Side-chain edits in a minibinder against Cse2/CasB

The target was the type I-E CRISPR-associated protein Cse2/CasB from Eubacteriales.

Target sequence: MSKELYQVTARIIFKLGTRLELSETKAILSRLRNSIGRDVSETVSIWPLVFEEVPLEYLSTSGTPTYQENAILAALQLYALHQQGRSESVHESPGNSVGKALHNIRDLNNTALDRRFNALITSGNFKELTTHLRHLISILKQEKGTKIDYAKLAEDFYWYQMSPESANRMRMRWGQDYYFYQEKEKEGEKDAE

Starting binder sequence: NDDDEDDTPEELDEKYKLNDVIFDLSDPMGPEEFAELIALLVGAGTSKDIISDAIEYYRIMHQ

A model of the two together, with the target as the first chain:
Amino acid sequence: MSKELYQVTARIIFKLGTRLELSETKAILSRLRNSIGRDVSETVSIWPLVFEEVPLEYLSTSGTPTYQENAILAALQLYALHQQGRSESVHESPGNSVGKALHNIRDLNNTALDRRFNALITSGNFKELTTHLRHLISILKQEKGTKIDYAKLAEDFYWYQMSPESANRMRMRWGQDYYFYQEKEKEGEKDAE
Amino acid sequence: NDDDEDDTPEELDEKYKLNDVIFDLSDPMGPEEFAELIALLVGAGTSKDIISDAIEYYRIMHQ
């Protein structure tokens, strides 16, 4: 059975998220956080985790990082940022898109969030996209219990890089989830807990 | 026995090594073969949290 980008990323995060108490896991998450803003080629200290779990077909043979490498690393870095200070994993698979997760923290008096989200979805390149998303994750992580599907995020990052058309489709999905999410949460749905 | 949170660092390391082996074995398995693996692990007395992690991992990877 072949593994796809979602499954590769989900496996990495599953192992991190079920082993958060280990000093090795804490060290990996710290290195990921400290590498935010650096490019794949500059992140050698965290590559043993990524290369071990990543299919050979995703790995660069040219010295230029592949779209898969960029997508996986960026999703892991943002997972590590969100996870900081939490004992329970902030990842859920299958789970919320970034747009849906940010929708859950919107309120009528918070126009700053909408402006930051609009800056995210009008980004001109992948580095700009991940920079804006980092700031939004820093806001979102203050909300206890919010989870994101970071494997889905890696997929979204992959499609953002593939073509202007797939980037536009990804932006439309995030925007739809953020502004026009269709699923209604029923009042009292949480009483099963 | 539900008191496995008393695991030493060495016991946790052995547990996670076993989980990694199970994850690797389960990746190419279909549901019938995976069910046979789980039955073998149960029969061998494998701890419930290892079995629970294996099942959750399989579900995520084969959805």
């Amino acid at each position: 059975m072949s593994k796809e980008l979602y499954q590769v990323t989900a496996r990495i995060i599953f192992k991190l998220g079920t082993r958060l108490e280990l000093s090795e896991t804490k060290a990996i998450l710290s290195r990921l956080r400290n590498s935010i803003g650096r490019d794949v080629s500059e992140t050698v200290s965290i590559w043993p985790l990524v290369f071990e779990e990543v299919p050979l077909e995703y790995l660069s043979t040219s010295g230029t990082p592949t779209y898969q490498e960029n997508a996986i690393l960026a999703a892991l870095q943002l997972y590590a940022l969100h996870q900081q200070g939490r004992s329970e994993s902030v990842h859920e698979s299958p789970g919320n898109s970034v747009g849906k997760a940010l929708h859950n923290i919107r309120d009528l008096n918070n126009t700053a969030l909408d402006r930051r989200f609009n800056a995210l979805i009008t980004s001109g390149n992948f580095k700009e996209l991940t920079t804006h998303l980092r700031h939004l994750i820093s806001i979102l992580k203050q909300e206890k219990g919010t989870k994101i599907d970071y494997a889905k995020l890696a997929e979204d990052f992959y499609w953002y890089q593939m073509s202007p058309e797939s980037a536009n489709r990804m932006r439309m999905r995030w925007g739809q989830d953020y502004y026009f999410y269709q699923e209604k949460e029923k009042e009292g749905e949480k009483d099963a807990e | 026995n539900d008191d496995d949170e008393d695991d030493t660092p060495e016991e946790l390391d052995e547990k996670y090594k076993l989980n990694d082996v199970i994850f690797d074995l389960s990746d190419p398995m279909g549901p019938e073969e995976f069910a046979e693996l789980i039955a073998l692990l149960v029969g061998a007395g494998t701890s419930k949290d290892i079995i629970s992690d294996a099942i959750e991992y399989y579900r995520i990877m084969h959805q």

All structures and outcomes described here are computed predictions, and none was measured in an experiment.

For the first candidate, D20→Y, the model expected binding to fall far below that of the starting design, which served as the template. D20, on binder helix 1, had formed salt bridges with target K15 and R19. With tyrosine there, the binder could not be placed reliably, probably because a neutral ring offered those two basic residues no countercharge. D20 stayed.

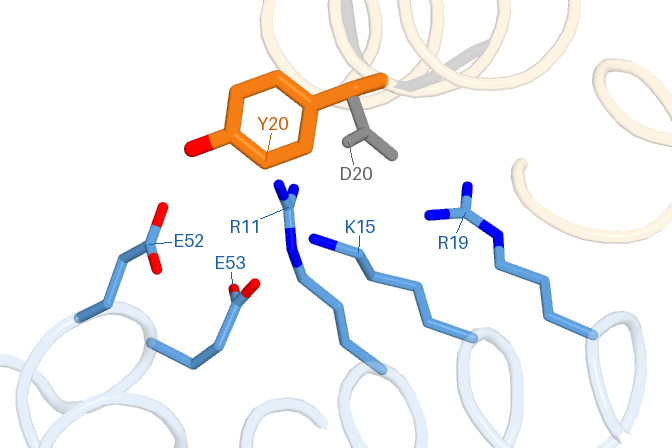
D20→Y, superposed on the template's pose near target R11, K15, R19, E52 and E53, with the old side chain gray, the new one orange and target residues blue. Dashes in these pictures mark polar contacts in a single prediction; the text counts only contacts that most of the models share.

The predicted interaction between the target and the D20→W variant also suffered badly, and again no dependable binding mode emerged. A larger ring was apparently no substitute for the carboxylate between target K15 and R19, so the template was unchanged.

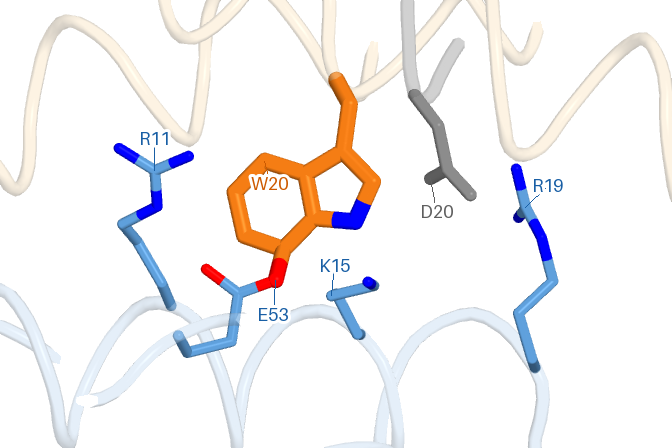
D20→W beside target R11, K15, R19 and E53.

With F23→M, also on helix 1, the modelled interaction was reinforced. Phenylalanine had rested against target F14 alone, whereas methionine reached R11 and K15 as well. Its flexible chain may have fitted better between the aromatic ring and the aliphatic stems of the two basic residues. This candidate became the template.

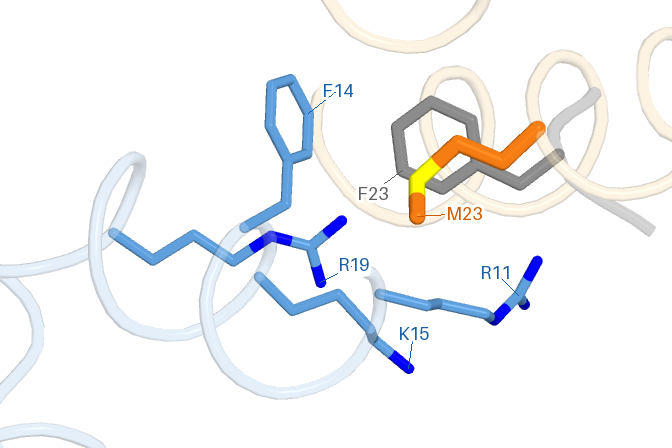
F23→M with target R11, F14, K15 and R19.

For M61→N, on helix 3, binding was expected to drop steeply. M61 had lain against target Q7 and hydrogen-bonded to it through its own backbone. The variant's placement was too uncertain to read contacts from, but a short polar amide plausibly could not replace methionine's nonpolar packing. M61 was retained.

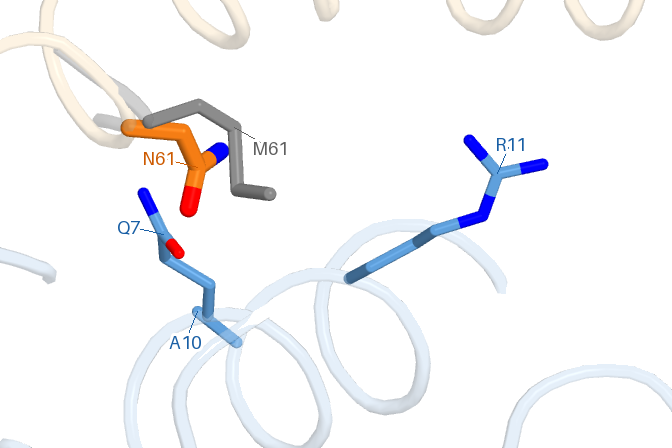
M61→N, overlaid on the template's pose, with target Q7, A10 and R11.

The computed interaction benefited from D49→R, on helix 3. The aspartate had made no lasting contact, while arginine formed a salt bridge with target E21 and a hydrogen bond to the backbone of target T18. Reversing the charge likely turned an unfavorable neighbor of that glutamate into a partner. R49 was carried forward.

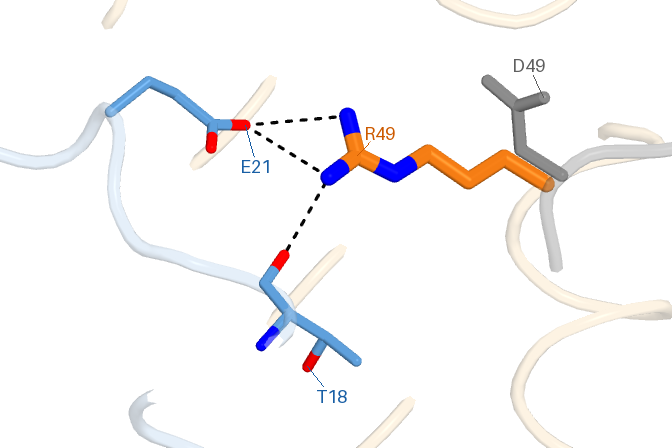
D49→R with target T18 and E21.

After R59→K, further along helix 3, the predicted interaction was essentially undisturbed. Lysine gave up arginine's hydrogen bond to the backbone of target S93 and found no stable replacement, and binder Y16 lost its bond to the backbone of target T18. Those losses seemed to cost little, but with nothing gained the template kept R59.

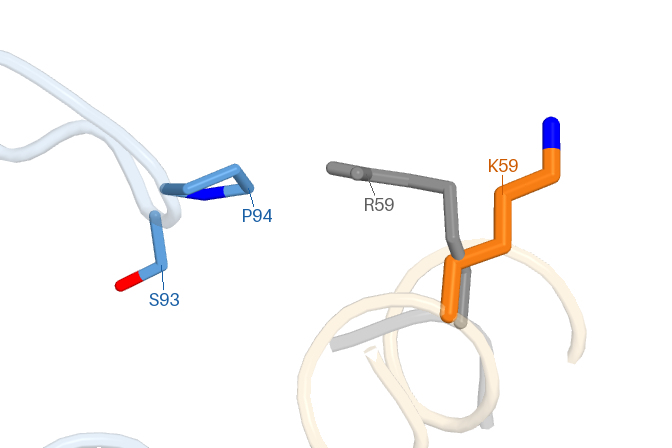
R59→K near target S93 and P94.

For R49→Q, the model expected binding to fall. Glutamine held neither the salt bridge to target E21 nor the hydrogen bond to the target T18 backbone. It is polar but neutral and shorter than arginine, which suggested that polarity alone was insufficient here. The edit was dropped.

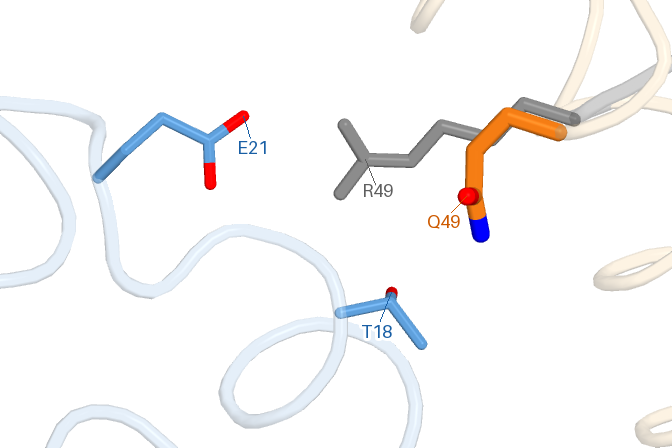
R49→Q with target T18 and E21.

The modelled interaction between the target and the N19→L variant improved. Binder N19, on helix 1, had hydrogen-bonded to target R19. Leucine only grazed target F14, T18 and R19, and binder D53 lost its packing against F14, so the contacts did not explain the gain. Leucine's greater preference for helices may have steadied this part of the binder. L19 joined the template.

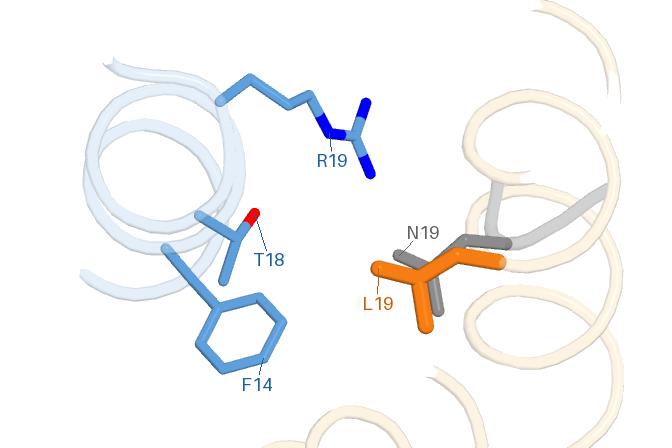
Binder N19→L with target F14, T18 and R19.

Owing to D13→R, on helix 1, the predicted interaction was strengthened. The aspartate had had no consistent partner, but arginine lay against target E24 and formed a salt bridge with it. Neighboring binder L12 also gained packing against target E21 and L22. As at position 49, replacing an acid with a base seemed to suit this acidic stretch of the target. The candidate became the new template.

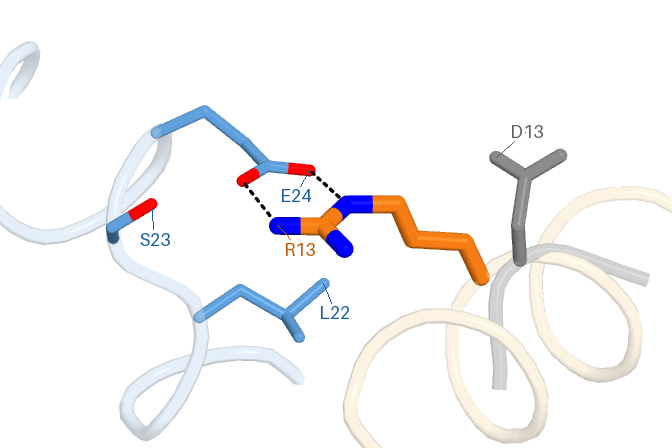
D13→R beside target L22, S23 and E24.

For L19→H, binding was predicted to weaken. Where leucine had made only glancing contact, histidine packed against target F14 and hydrogen-bonded to target R19. Binder D53 regained its contact with F14, but binder M23 lost its own. The ring may have disturbed the methionine's packing, or, like asparagine, supported the helix less well than leucine. L19 stayed despite histidine's closer contacts.

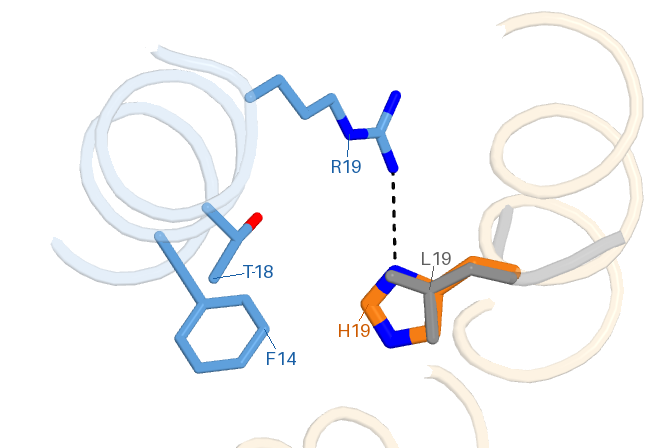
Binder L19→H with target F14, T18 and R19.

The computed interaction between the target and the A35→L variant was practically unaffected. Position 35 lay on helix 2, away from the interface, and neither residue engaged the target, so the added nonpolar surface presumably had nothing there to bury against. The edit was not kept.

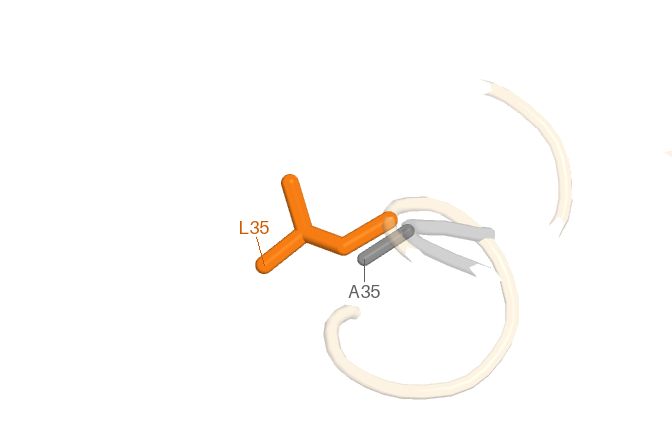
A35→L, with no target residue near enough to be drawn.

With D20→P, the modelled interaction was severely undermined. The salt bridges to target K15 and R19 vanished, and proline merely brushed those residues and R11. Although binder L19 gained packing against target T18, binder Y16 and R49 both lost their hydrogen bonds to its backbone, and Y16 came away from target L22. Proline lacks the amide hydrogen that a helix relies on, so it may have distorted helix 1 besides removing the charge. The template kept D20.

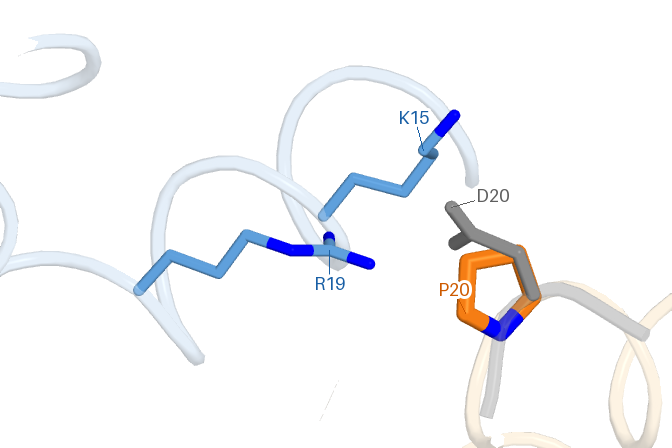
D20→P with target K15 and R19.

For M61→S, the model expected a large loss of binding. In this template the methionine packed against target Q7, A10 and R11, and its backbone hydrogen-bonded to Q7. Serine scarcely reached Q7, and binder Q63 lost contact with target P94. Taken with the asparagine result, this suggested that a long nonpolar side chain anchored the end of helix 3. M61 remained.

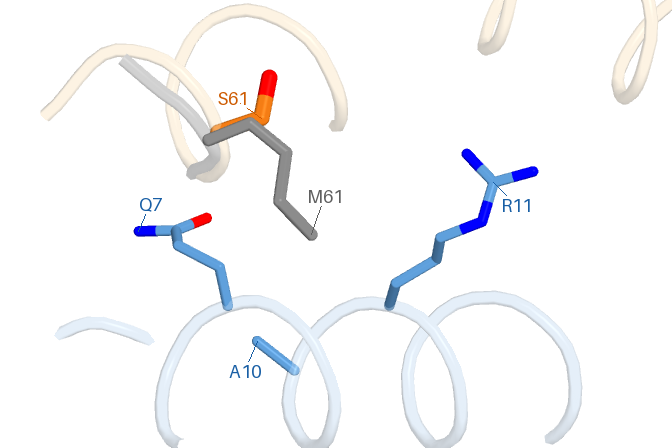
M61→S beside target Q7, A10 and R11.

The predicted interaction suffered heavily in the M23→D variant. Methionine had nestled among target R11, F14 and K15, and with aspartate the model found no convincing arrangement of the complex. Two basic neighbors might seem to invite an acid, but the site probably presented their hydrocarbon stems and the phenyl ring, a costly place to bury a carboxylate. M23 was retained.

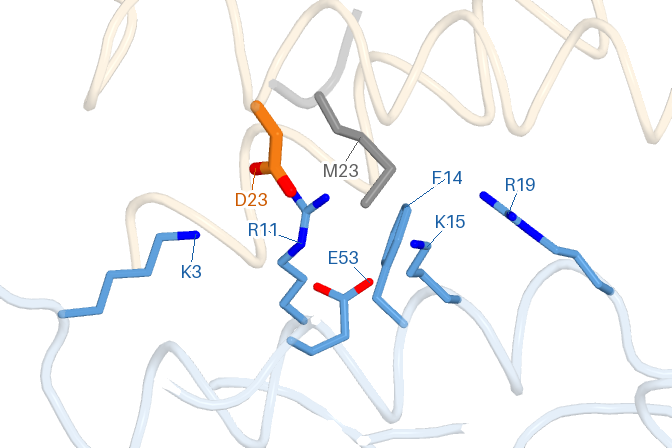
M23→D, superposed on the template's pose, with target K3, R11, F14, K15, R19 and E53.

R49→K left the computed interaction about where it was. Lysine only skimmed target T18, without arginine's hydrogen bond there or its salt bridge to target E21. Since neutral glutamine had fared worse than arginine, a positive charge near E21 may have mattered more than those particular bonds. The template kept R49.

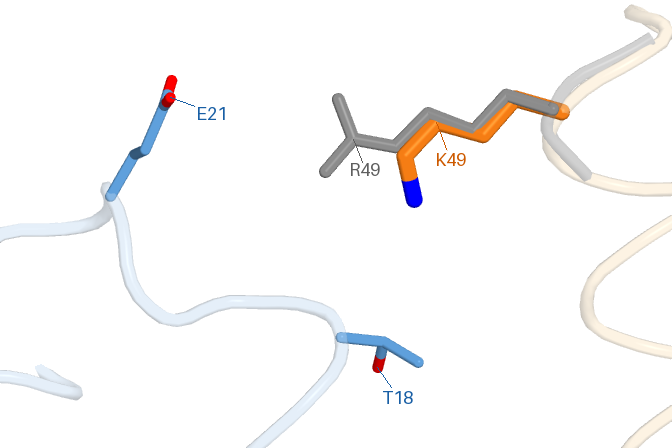
R49→K with target T18 and E21.

For D20→W, now made on the current template, predicted binding again fell sharply. This time the binder could be placed, with the indole lying against target K15 and R19 where the salt bridges had been. Packing apparently could not make up for charge pairing, even with the gains elsewhere, and D20 stayed.

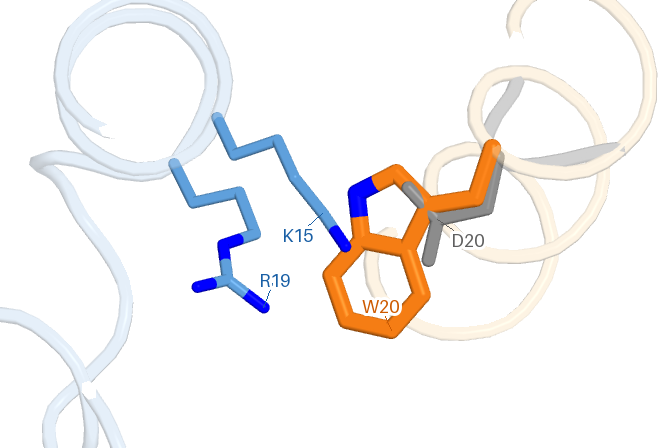
D20→W with target K15 and R19.

The modelled interaction between the target and the S52→D variant was largely unaffected. Neither serine nor aspartate at this helix 3 position held a persistent contact with the target, which probably left the new charge with little to act on. The edit was not carried forward.

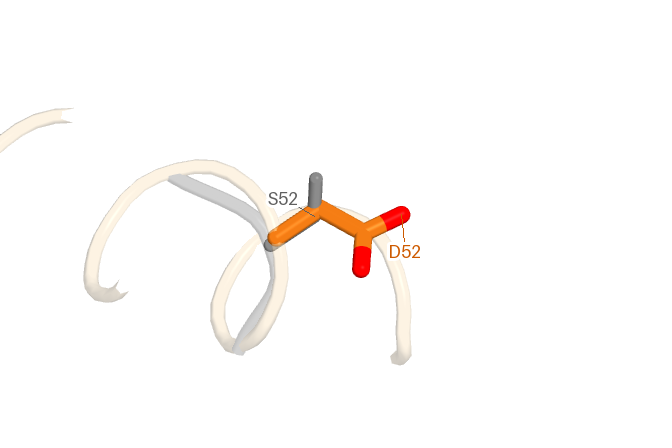
S52→D, with no target residue close enough to show.

The best design overall was D13→R/N19→L/F23→M/D49→R, which had a confidently modelled interface and was predicted to bind far better than the starting design.

Its sequence: NDDDEDDTPEELREKYKLLDVIMDLSDPMGPEEFAELIALLVGAGTSKRIISDAIEYYRIMHQ

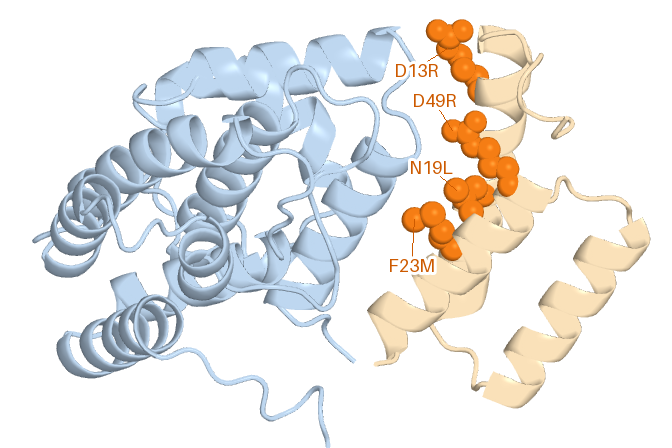
The whole final complex, with the target pale blue, the binder pale orange and side chains that differ from the start shown as orange spheres.

The predictions favored a binder that matched the target's charges on either side of a nonpolar center, using helices 1 and 3. Acids faced the target's basic residues: binder D20 paired with K15 and R19, D24 with R11, and D27 with K3 and R11, although only D20 was varied. Bases suited the acidic stretch, with arginine at binder position 13 against target E24, and arginine or lysine at 49 near target E21.

For packing, the model preferred methionine at binder position 23, against target R11, F14 and K15, and at 61, against target Q7, A10 and R11. At binder position 19 it favored leucine over either polar residue, despite little direct contact. Binder Y16 covered target T18, R19 and L22, and binder E56, Y57 and I60 gathered around target F14, but no edit tested what those positions needed.

The changes to avoid, by these predictions, were aromatics or proline at binder position 20, an acid at 23, short polar residues at 61, and acidic or neutral polar residues at 49. The edits at 35, 52 and 59 made no appreciable difference to expected binding.